# Mutating an antibody Fv against sirohydrochlorin cobaltochelatase

The target was sirohydrochlorin cobaltochelatase from unclassified Candidatus Omnitrophota.

Target sequence: MKRAVVLIGHGSHLTKADDAIGRVVYSLRKKEPDTVVEIAFLEIRSPNIPESIELVLSQGAEEVVLVPYFVQTGRHVVEDVPKIVSEAQAKHPGEKIRLAEYLGFDERIVSVVYDRIRKARER

Starting heavy and light chains, each numbered sequentially: VH: EVQLVESGGGLVQPGGSLRLSCAASGFKSKNGLMHWVRQAPGKGLEWVGWIITKSGTTDYADSVKGRFTISADTSKNTAYLQMNSLRAEDTAVYYCARQEFYITYWGQGTLVTVSS VL: DIQMTQSPSSLSASVGDRVTITCRASQDVFGQLAWYQQKPGKAPKLLIYSDDRLQSGVPSRFSGSGSGTDFTLTISSLQPEDFATYYCQQKLSRRFTFGQGTKVEIK

Folding the sequences together gives this model.
């Protein structure tokens, strides 16, 4: 089964940003070589979410899981992304399109915060 | 073994039309993301457009928009490039390419010459 | 669209030389950078995909490095069959854009 994961970022006009989501995509590809990992943007940049879903399905993906790369809730998490994914599912009846929960809270994030506090104190 | 074979290239006068074909074989699915890419003599590679063969959705480079049309016949596993209002600058080898995620497969190319 | 800028446009080298070619994207391409080799009259041949992954059947003297916007193709010990033109390409947007090419010539 060909599986695709699409991480959803906000999008930016910045042309040379080192983007944390990009580093996560790269790491996931290395850890899961049999899973296709792509990125989509809500705004500004291509591909957008509908485009990304259509592109991975057209290339032979049998399952698409979308992961909103956001730590805080808001309009994007509650309204925009779910609406866009629901409309995409309606256009692709019978295809396996799944929206995961946004990143939100996880104990591992608390550990990252502590690491940042520790490193800041060492300077 | 996957294969892409372009055909239909040739000599055509400015203002004329030509239709290129790209026959695909050996791929697991007849549906896919197919690209056309061209290369003028002595020049680099230029993307022309793509089609999602299942839906018929297309996109085009600005240089050809309105003059070129990409279509597909999934029953024949073939994509087409209809080129209208041809200009001298459209002279190129035309490649078709099928994108499967990180990897893109290429055909051998077919030459289109637009000359009086 | 995402602009791809290669450097140099051409270079002359001898068999056995270490060759490096650089590619800069106008925006982050998120691991969707490919390198191709093209010989006269032939279709482009994929060498490197996903920034640094070697395509099956490509000799290990070829390697890709870099991330984000800045990328390098390296040939560790140039062989006679490596005299060709090399292109970088982004596939993030599916509106493919290519570097202008780097011609590697025999000295």
């Amino acid at each position: 089964m060909k599986r695709a994961v699409v991480l959803i970022g906000h999008g930016s006009h910045l042309t040379k940003a080192d983007d944390a989501i990009g580093r996560v995509v790269y790491s996931l590809r290395k850890k899961e070589p049999d899973t296709v990992v792509e990125i989509a943007f809500l705004e500004i940049r291509s591909p957008n979410i509908p485009e990304s879903i259509e592109l991975v399905l057209s290339q032979g993906a049998e399952e698409v899981v979308l992961v909103p790369y956001f730590v805080q809730t808001g309009r994007h998490v509650v309204e925009d992304v779910p609406k866009i994914v629901s409309e995409a599912q309606a256009k692709h009846p019978g295809e396996k399109i799944r929206l995961a929960e946004y990143l939100g809270f996880d104990e591992r994030i608390v550990s990252v915060v502590y690491d940042r506090i520790r490193k800041a104190r060492e300077r | 073994e996957v294969q892409l074979v372009e055909s239909g290239g040739g000599l055509v006068q400015p203002g004329g039309s030509l239709r290129l074909s790209c026959a695909a074989s050996g791929f697991k699915s007849k549906n896919g993301l197919m690209h056309w890419v061209r290369q003028a003599p002595g020049k680099g590679l230029e993307w022309v457009g793509w089609i999602i063969t299942k839906s018929g959705t297309t996109d085009y480079a600005d240089s050809v928009k309105g003059r070129f049309t990409i279509s597909a016949d999934t029953s024949k596993n073939t994509a087409y490039l209809q080129m209208n209002s041809l200009r001298a600058e459209d002279t190129a080898v035309y490649y078709c390419a099928r994108q499967e995620f990180y990897i893109t497969y290429w055909g051998q190319g077919t030459l289109v010459t637009v000359s009086s | 669209d995402i602009q791809m800028t290669q450097s140099p446009s051409s270079l002359s080298a001898s068999v056995g030389d270490r060759v490096t070619i650089t590619c800069r994207a106008s925006q982050d391409v998120f691991g969707q950078l490919a390198w191709y080799q093209q010989k006269p009259g032939k279709a482009p041949k994929l060498l490197i995909y996903s920034d640094d992954r070697l395509q099956s059947g490509v000799p290990s003297r070829f390697s890709g490095s870099g991330s984000g916007t800045d990328f390098t193709l390296t040939i560790s010990s140039l062989q006679p069959e490596d005299f060709a033109t090399y292109y970088c390409q982004q596939k993030l947007s599916r509106r493919f854009t290519f570097g202008q090419g780097t011609k590697v010539e025999i000295k």

All structures and binding changes described here were computational predictions, not observations.

Round 1. Light Gln32Arg and Arg94Tyr replaced two partners of target Glu38: a hydrogen-bonding glutamine in CDR-L1 and a salt-bridging arginine in CDR-L3. With both installed, the design was predicted to be a superior binder and became the current lead. Light Arg32 took over the salt bridge, despite lying near target Arg29, while light Tyr94 kept the contact with target Leu55 and added a hydrogen bond to Gln59. Either mutation could have supplied the gain.

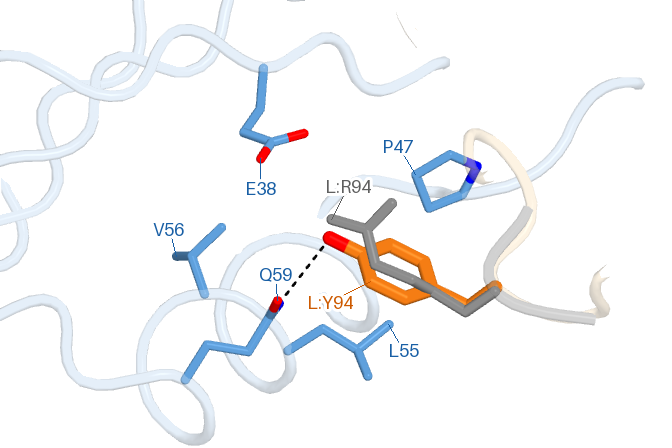
Light Arg94Tyr, with the old side chain gray, the new one orange, and target residues including Glu38, Leu55 and Gln59 blue. In every panel, a dashed line is a polar contact in that particular model; only those that persist from model to model count as bonds in the text.

Round 2. Heavy Tyr102Val came with light Gly31Leu, Ser50Ile and Tyr94Arg. Heavy Tyr102 had hydrogen-bonded to target Arg29 and Val37, and the light Gly31 backbone to the same arginine. The binder ended up binding far worse in the model. Its pose shifted, those bonds disappeared, and the restored light Arg94 formed no salt bridge. New packing around target Tyr26 and Pro33 apparently could not compensate.

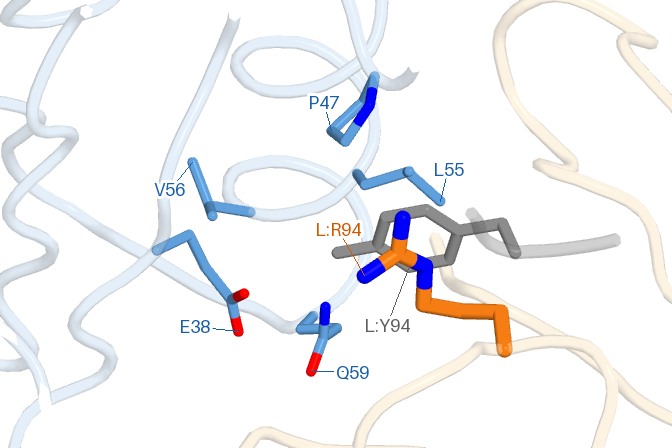
Light Tyr94Arg beside target Glu38, Leu55 and Gln59.

Round 3. Heavy Phe101Asn was paired with light Asp28Asn. The CDR-H3 phenylalanine had nestled among target Lys2, Val36, Val56 and Gln59 through Ala61; the aspartate lay near target Asp19. Following these mutations, predicted binding was much weaker. Heavy Asn101 touched only target Val36, and the lost packing may have outweighed any relief of charge repulsion.

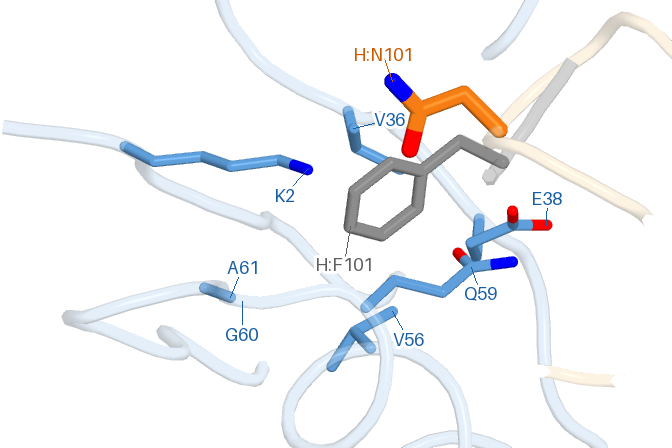
Heavy Phe101Asn beside target Lys2, Val36 and Gln59.

Round 4. Heavy Leu33Glu and Ser55Val were evaluated with light Asp52Tyr and Leu92Gln. The original residues had contacted target Leu55, Glu54, Lys30 and Pro47, respectively. This binder was predicted to bind far more weakly than the current lead. No reliable pose emerged, so burying a charge and removing polar partners remained only possible causes.

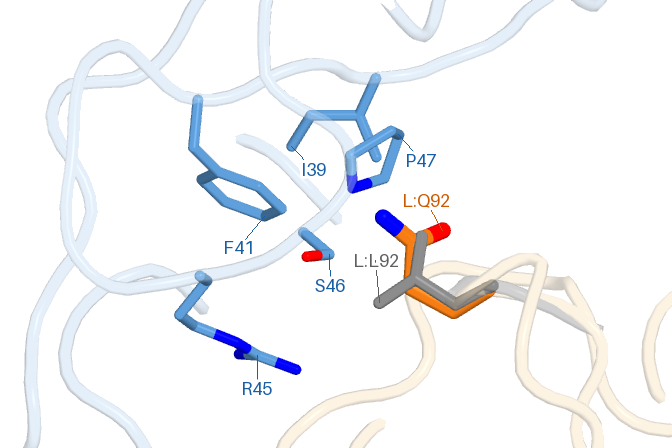
Light Leu92Gln, overlaid on the earlier pose, near target Arg45 and Pro47.

Round 5. Heavy Phe101Pro replaced the same well-packed ring, while light Ser50His replaced a serine grazing target Arg29. The pair weakened modelled binding. Proline reached only target Val36 and Gln59 and lost the backbone hydrogen bond, a likely cost. Histidine met target Arg29, but heavy Tyr102 let go of it.

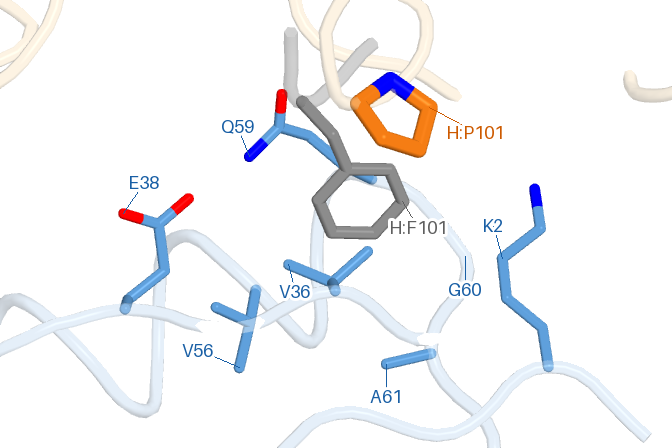
Heavy Phe101Pro beside target Val36 and Gln59.

Round 6. Heavy Gly32Ala added a methyl group in CDR-H1, where glycine had just brushed target Ser58. With it in place, computed binding was stronger, and this became the current lead. Alanine itself still made little contact, but heavy Asn31 now met target Ser58, and several contacts elsewhere came or went. The benefit was probably indirect, perhaps from restricting a flexible loop.

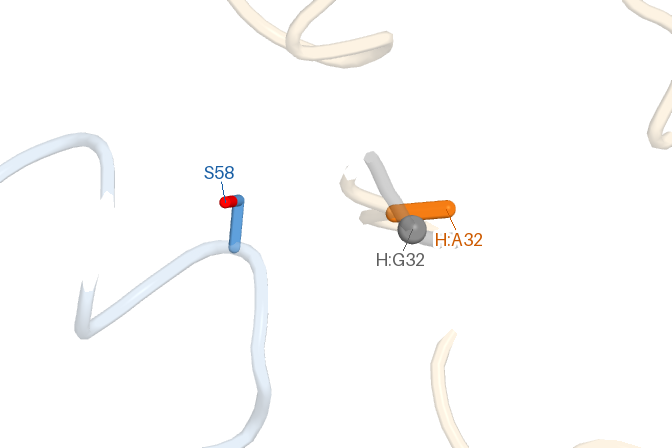
Heavy Gly32Ala beside target Ser58.

Round 7. Heavy Phe101Asn returned, now with light Phe30Tyr. The heavy ring had rested around target Val36 and Gln59, the light ring against target Gly22 and Arg23. With both installed, the binder proved superior in the model and became the current lead. Light Tyr30 gained hydrogen bonds to target Asp19 and Arg29, plus packing against Tyr26. Heavy Asn101 bonded to the target Pro33 backbone and kept the backbone bond to Gln59. Both were missing in round 3, suggesting that asparagine's value depended on its surroundings.

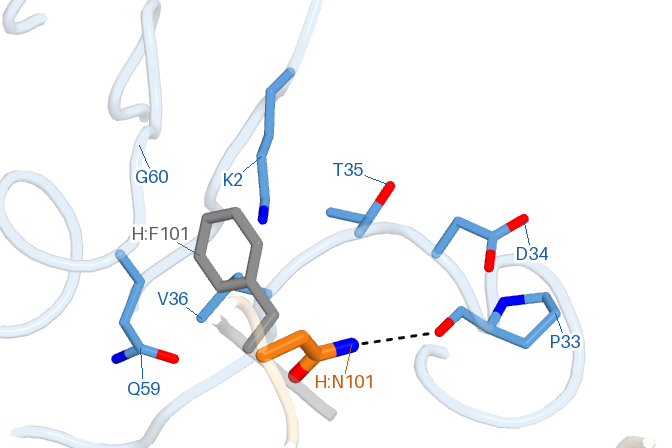
Heavy Phe101Asn beside target Pro33, Val36 and Gln59.

Round 8. Heavy Asn31Lys, Leu33Val and Ile52Tyr joined light Arg53Leu. The three heavy residues had converged on target Ser58, and the arginine had touched target Lys30 and Pro33. Predicted binding ended up far worse. The model could not place the binder with confidence; the reshaped side chains may have fitted the helix around Ser58 poorly.

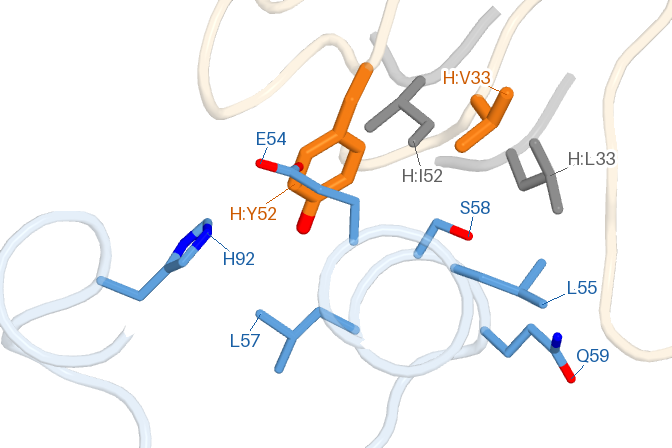
Heavy Ile52Tyr and Leu33Val near target Glu54, Leu55 and Ser58.

Round 9. Heavy Ile52Ser and Thr57His altered two neighbours of target Glu54, while light Tyr30Lys and Asp52Asn altered partners of target Asp19 and Lys30. Afterwards, the binder was expected to bind much more weakly. Without a dependable pose, lost packing and a lost salt bridge to Lys30 were only plausible explanations.

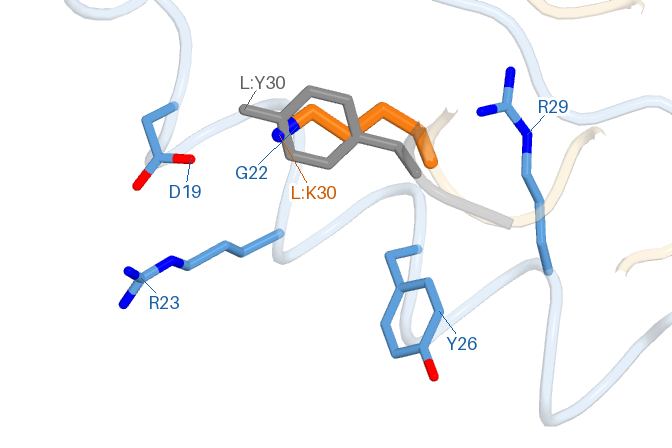
Light Tyr30Lys, overlaid on the earlier pose, near target Asp19 and Tyr26.

Round 10. Heavy Asn101Tyr and light Tyr30Ser were evaluated together, replacing hydrogen-bond partners of target Pro33 and Asp19. Computed binding fell far below the current lead's. Heavy Tyr101 regained much of phenylalanine's packing, but light Ser30 touched only target Tyr26. Losing the light-chain ring seemed the likelier cause, although neither mutation was tested alone.

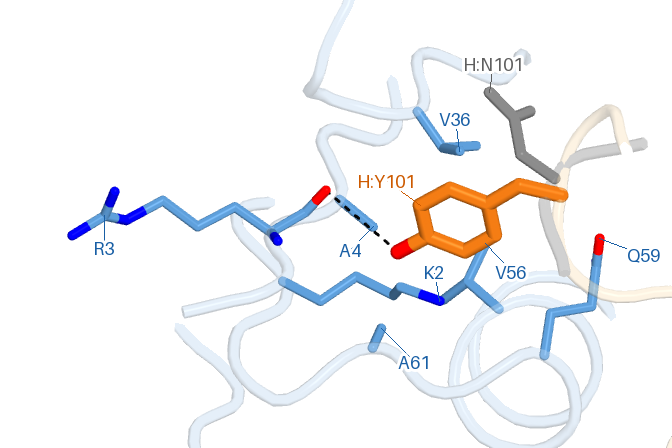
Heavy Asn101Tyr beside target Lys2, Arg3, Val36 and Gln59.

Round 11. Heavy Lys28Gln and Asn31Leu accompanied light Val29Gly and Lys91Leu. Only heavy Asn31, against target Ser58, and light Lys91, paired with target Glu38, had made firm contacts. The mutations left predicted binding essentially unchanged and were not kept. Heavy Leu31 reached target Leu57 and the light Gly29 backbone bonded to target Arg29, perhaps offsetting lost salt bridges.

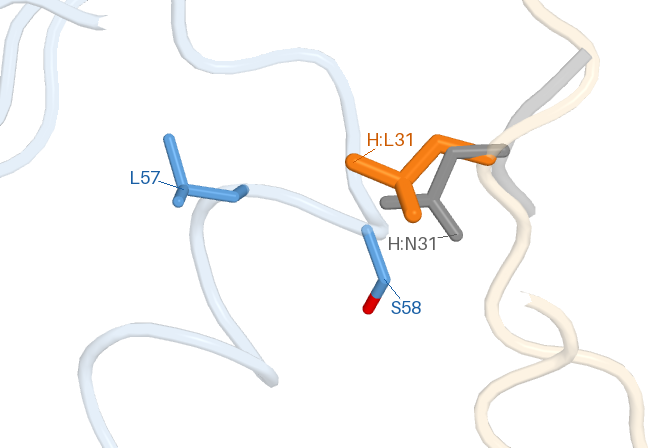
Heavy Asn31Leu beside target Leu57 and Ser58.

Round 12. Heavy Lys28Thr, Thr57Arg and Glu100Gln came with light Lys91Ser. Heavy Thr57 had hydrogen-bonded to target Glu54 and light Lys91 had paired with target Glu38; the others made little or no contact. With these in place, modelled binding was stronger, and all four entered the current lead. Heavy Arg57 formed salt bridges with target Glu51 and Glu54, one helical turn apart. That plausibly drove the gain, even as target Glu38 lost its salt bridges to light positions 32 and 91.

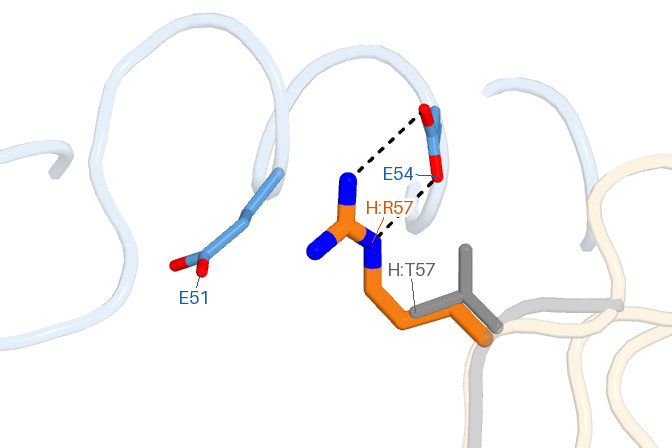
Heavy Thr57Arg beside target Glu51 and Glu54.

Round 13. Heavy Asn31Ile, Ser55Arg and Asn101Leu, with light Arg32Gln, replaced residues touching target Ser58, Glu54, Pro33 and Arg29, respectively. With these installed, the design was predicted to be a far inferior binder. It had no trustworthy pose, so contacts could not explain the drop.

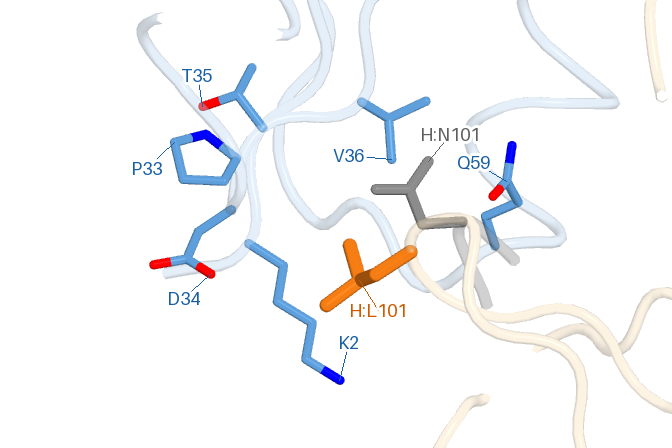
Heavy Asn101Leu near target Pro33, Val36 and Gln59.

Round 14. Light Ser50Thr enlarged a CDR-L2 residue whose backbone bonded to target Lys30. The binder ended up binding about as well as before in the model, so serine stayed. Threonine preserved the bond and touched target Arg29, Lys30 and Pro33, but this extra packing apparently added little.

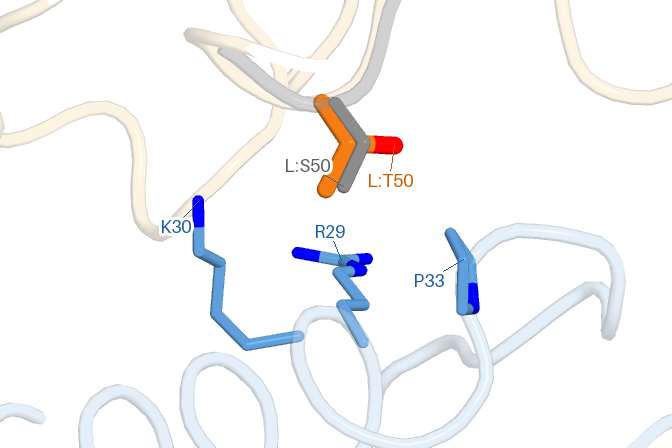
Light Ser50Thr beside target Arg29, Lys30 and Pro33.

Round 15. Heavy Ile52Arg was combined with light Val29Ile. The isoleucine had lain across target Glu54, Leu55 and Ser58, while the valine skimmed target Arg29. Following these mutations, predicted binding was far weaker. Heavy Arg52 formed a salt bridge with target Glu54, but the pose moved, and heavy Leu33 lost its packing against target Leu55 and its backbone bond to Ser58. The charge pair probably could not repay that lost fit.

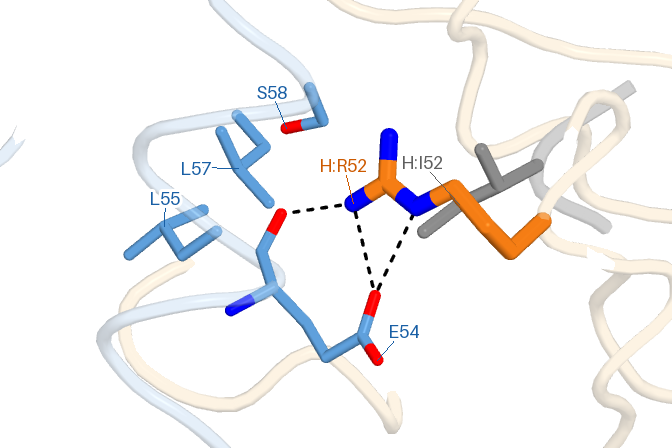
Heavy Ile52Arg, with the old binder overlaid on the new pose, near target Glu54, Leu55 and Ser58.

The round 12 design was the best overall, with predicted binding far stronger than at the start.

Final sequences: VH: EVQLVESGGGLVQPGGSLRLSCAASGFTSKNALMHWVRQAPGKGLEWVGWIITKSGRTDYADSVKGRFTISADTSKNTAYLQMNSLRAEDTAVYYCARQQNYITYWGQGTLVTVSS VL: DIQMTQSPSSLSASVGDRVTITCRASQDVYGRLAWYQQKPGKAPKLLIYSDDRLQSGVPSRFSGSGSGTDFTLTISSLQPEDFATYYCQQSLSYRFTFGQGTKVEIK

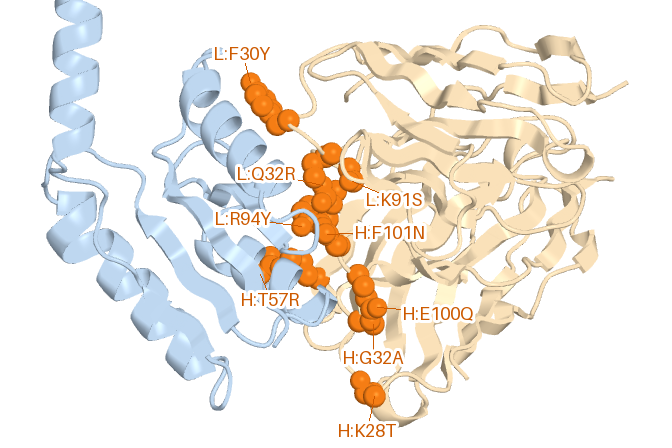
The final complex, with the target pale blue, the binder pale orange, and side chains that differ from the start as orange spheres.

On the target helix spanning Glu51 to Gln59, the predictions favored hydrophobic packing bordered by polar partners. Heavy Leu33, Trp50 and Ile52 and light Tyr94 covered target Leu55. Heavy Ser55 offered a small hydrogen-bonding side chain to target Glu54, and heavy Arg57 a long, positive one to both glutamates.

Along the target stretch from Asp19 to Pro33, they favored a hydroxyl-bearing ring at light 30 and retained an acidic light 52 opposite target Lys30. Asparagine suited heavy 101 only in designs that also carried heavy Ala32 and light Tyr30. Salt bridges to target Glu38 appeared dispensable.

The predictions disfavored every design that replaced heavy Leu33, Ile52, Ser55 or Tyr102, or light Tyr30 or Asp52, although those mutations always came with others. They also argued against accepting a shifted pose in exchange for new contacts.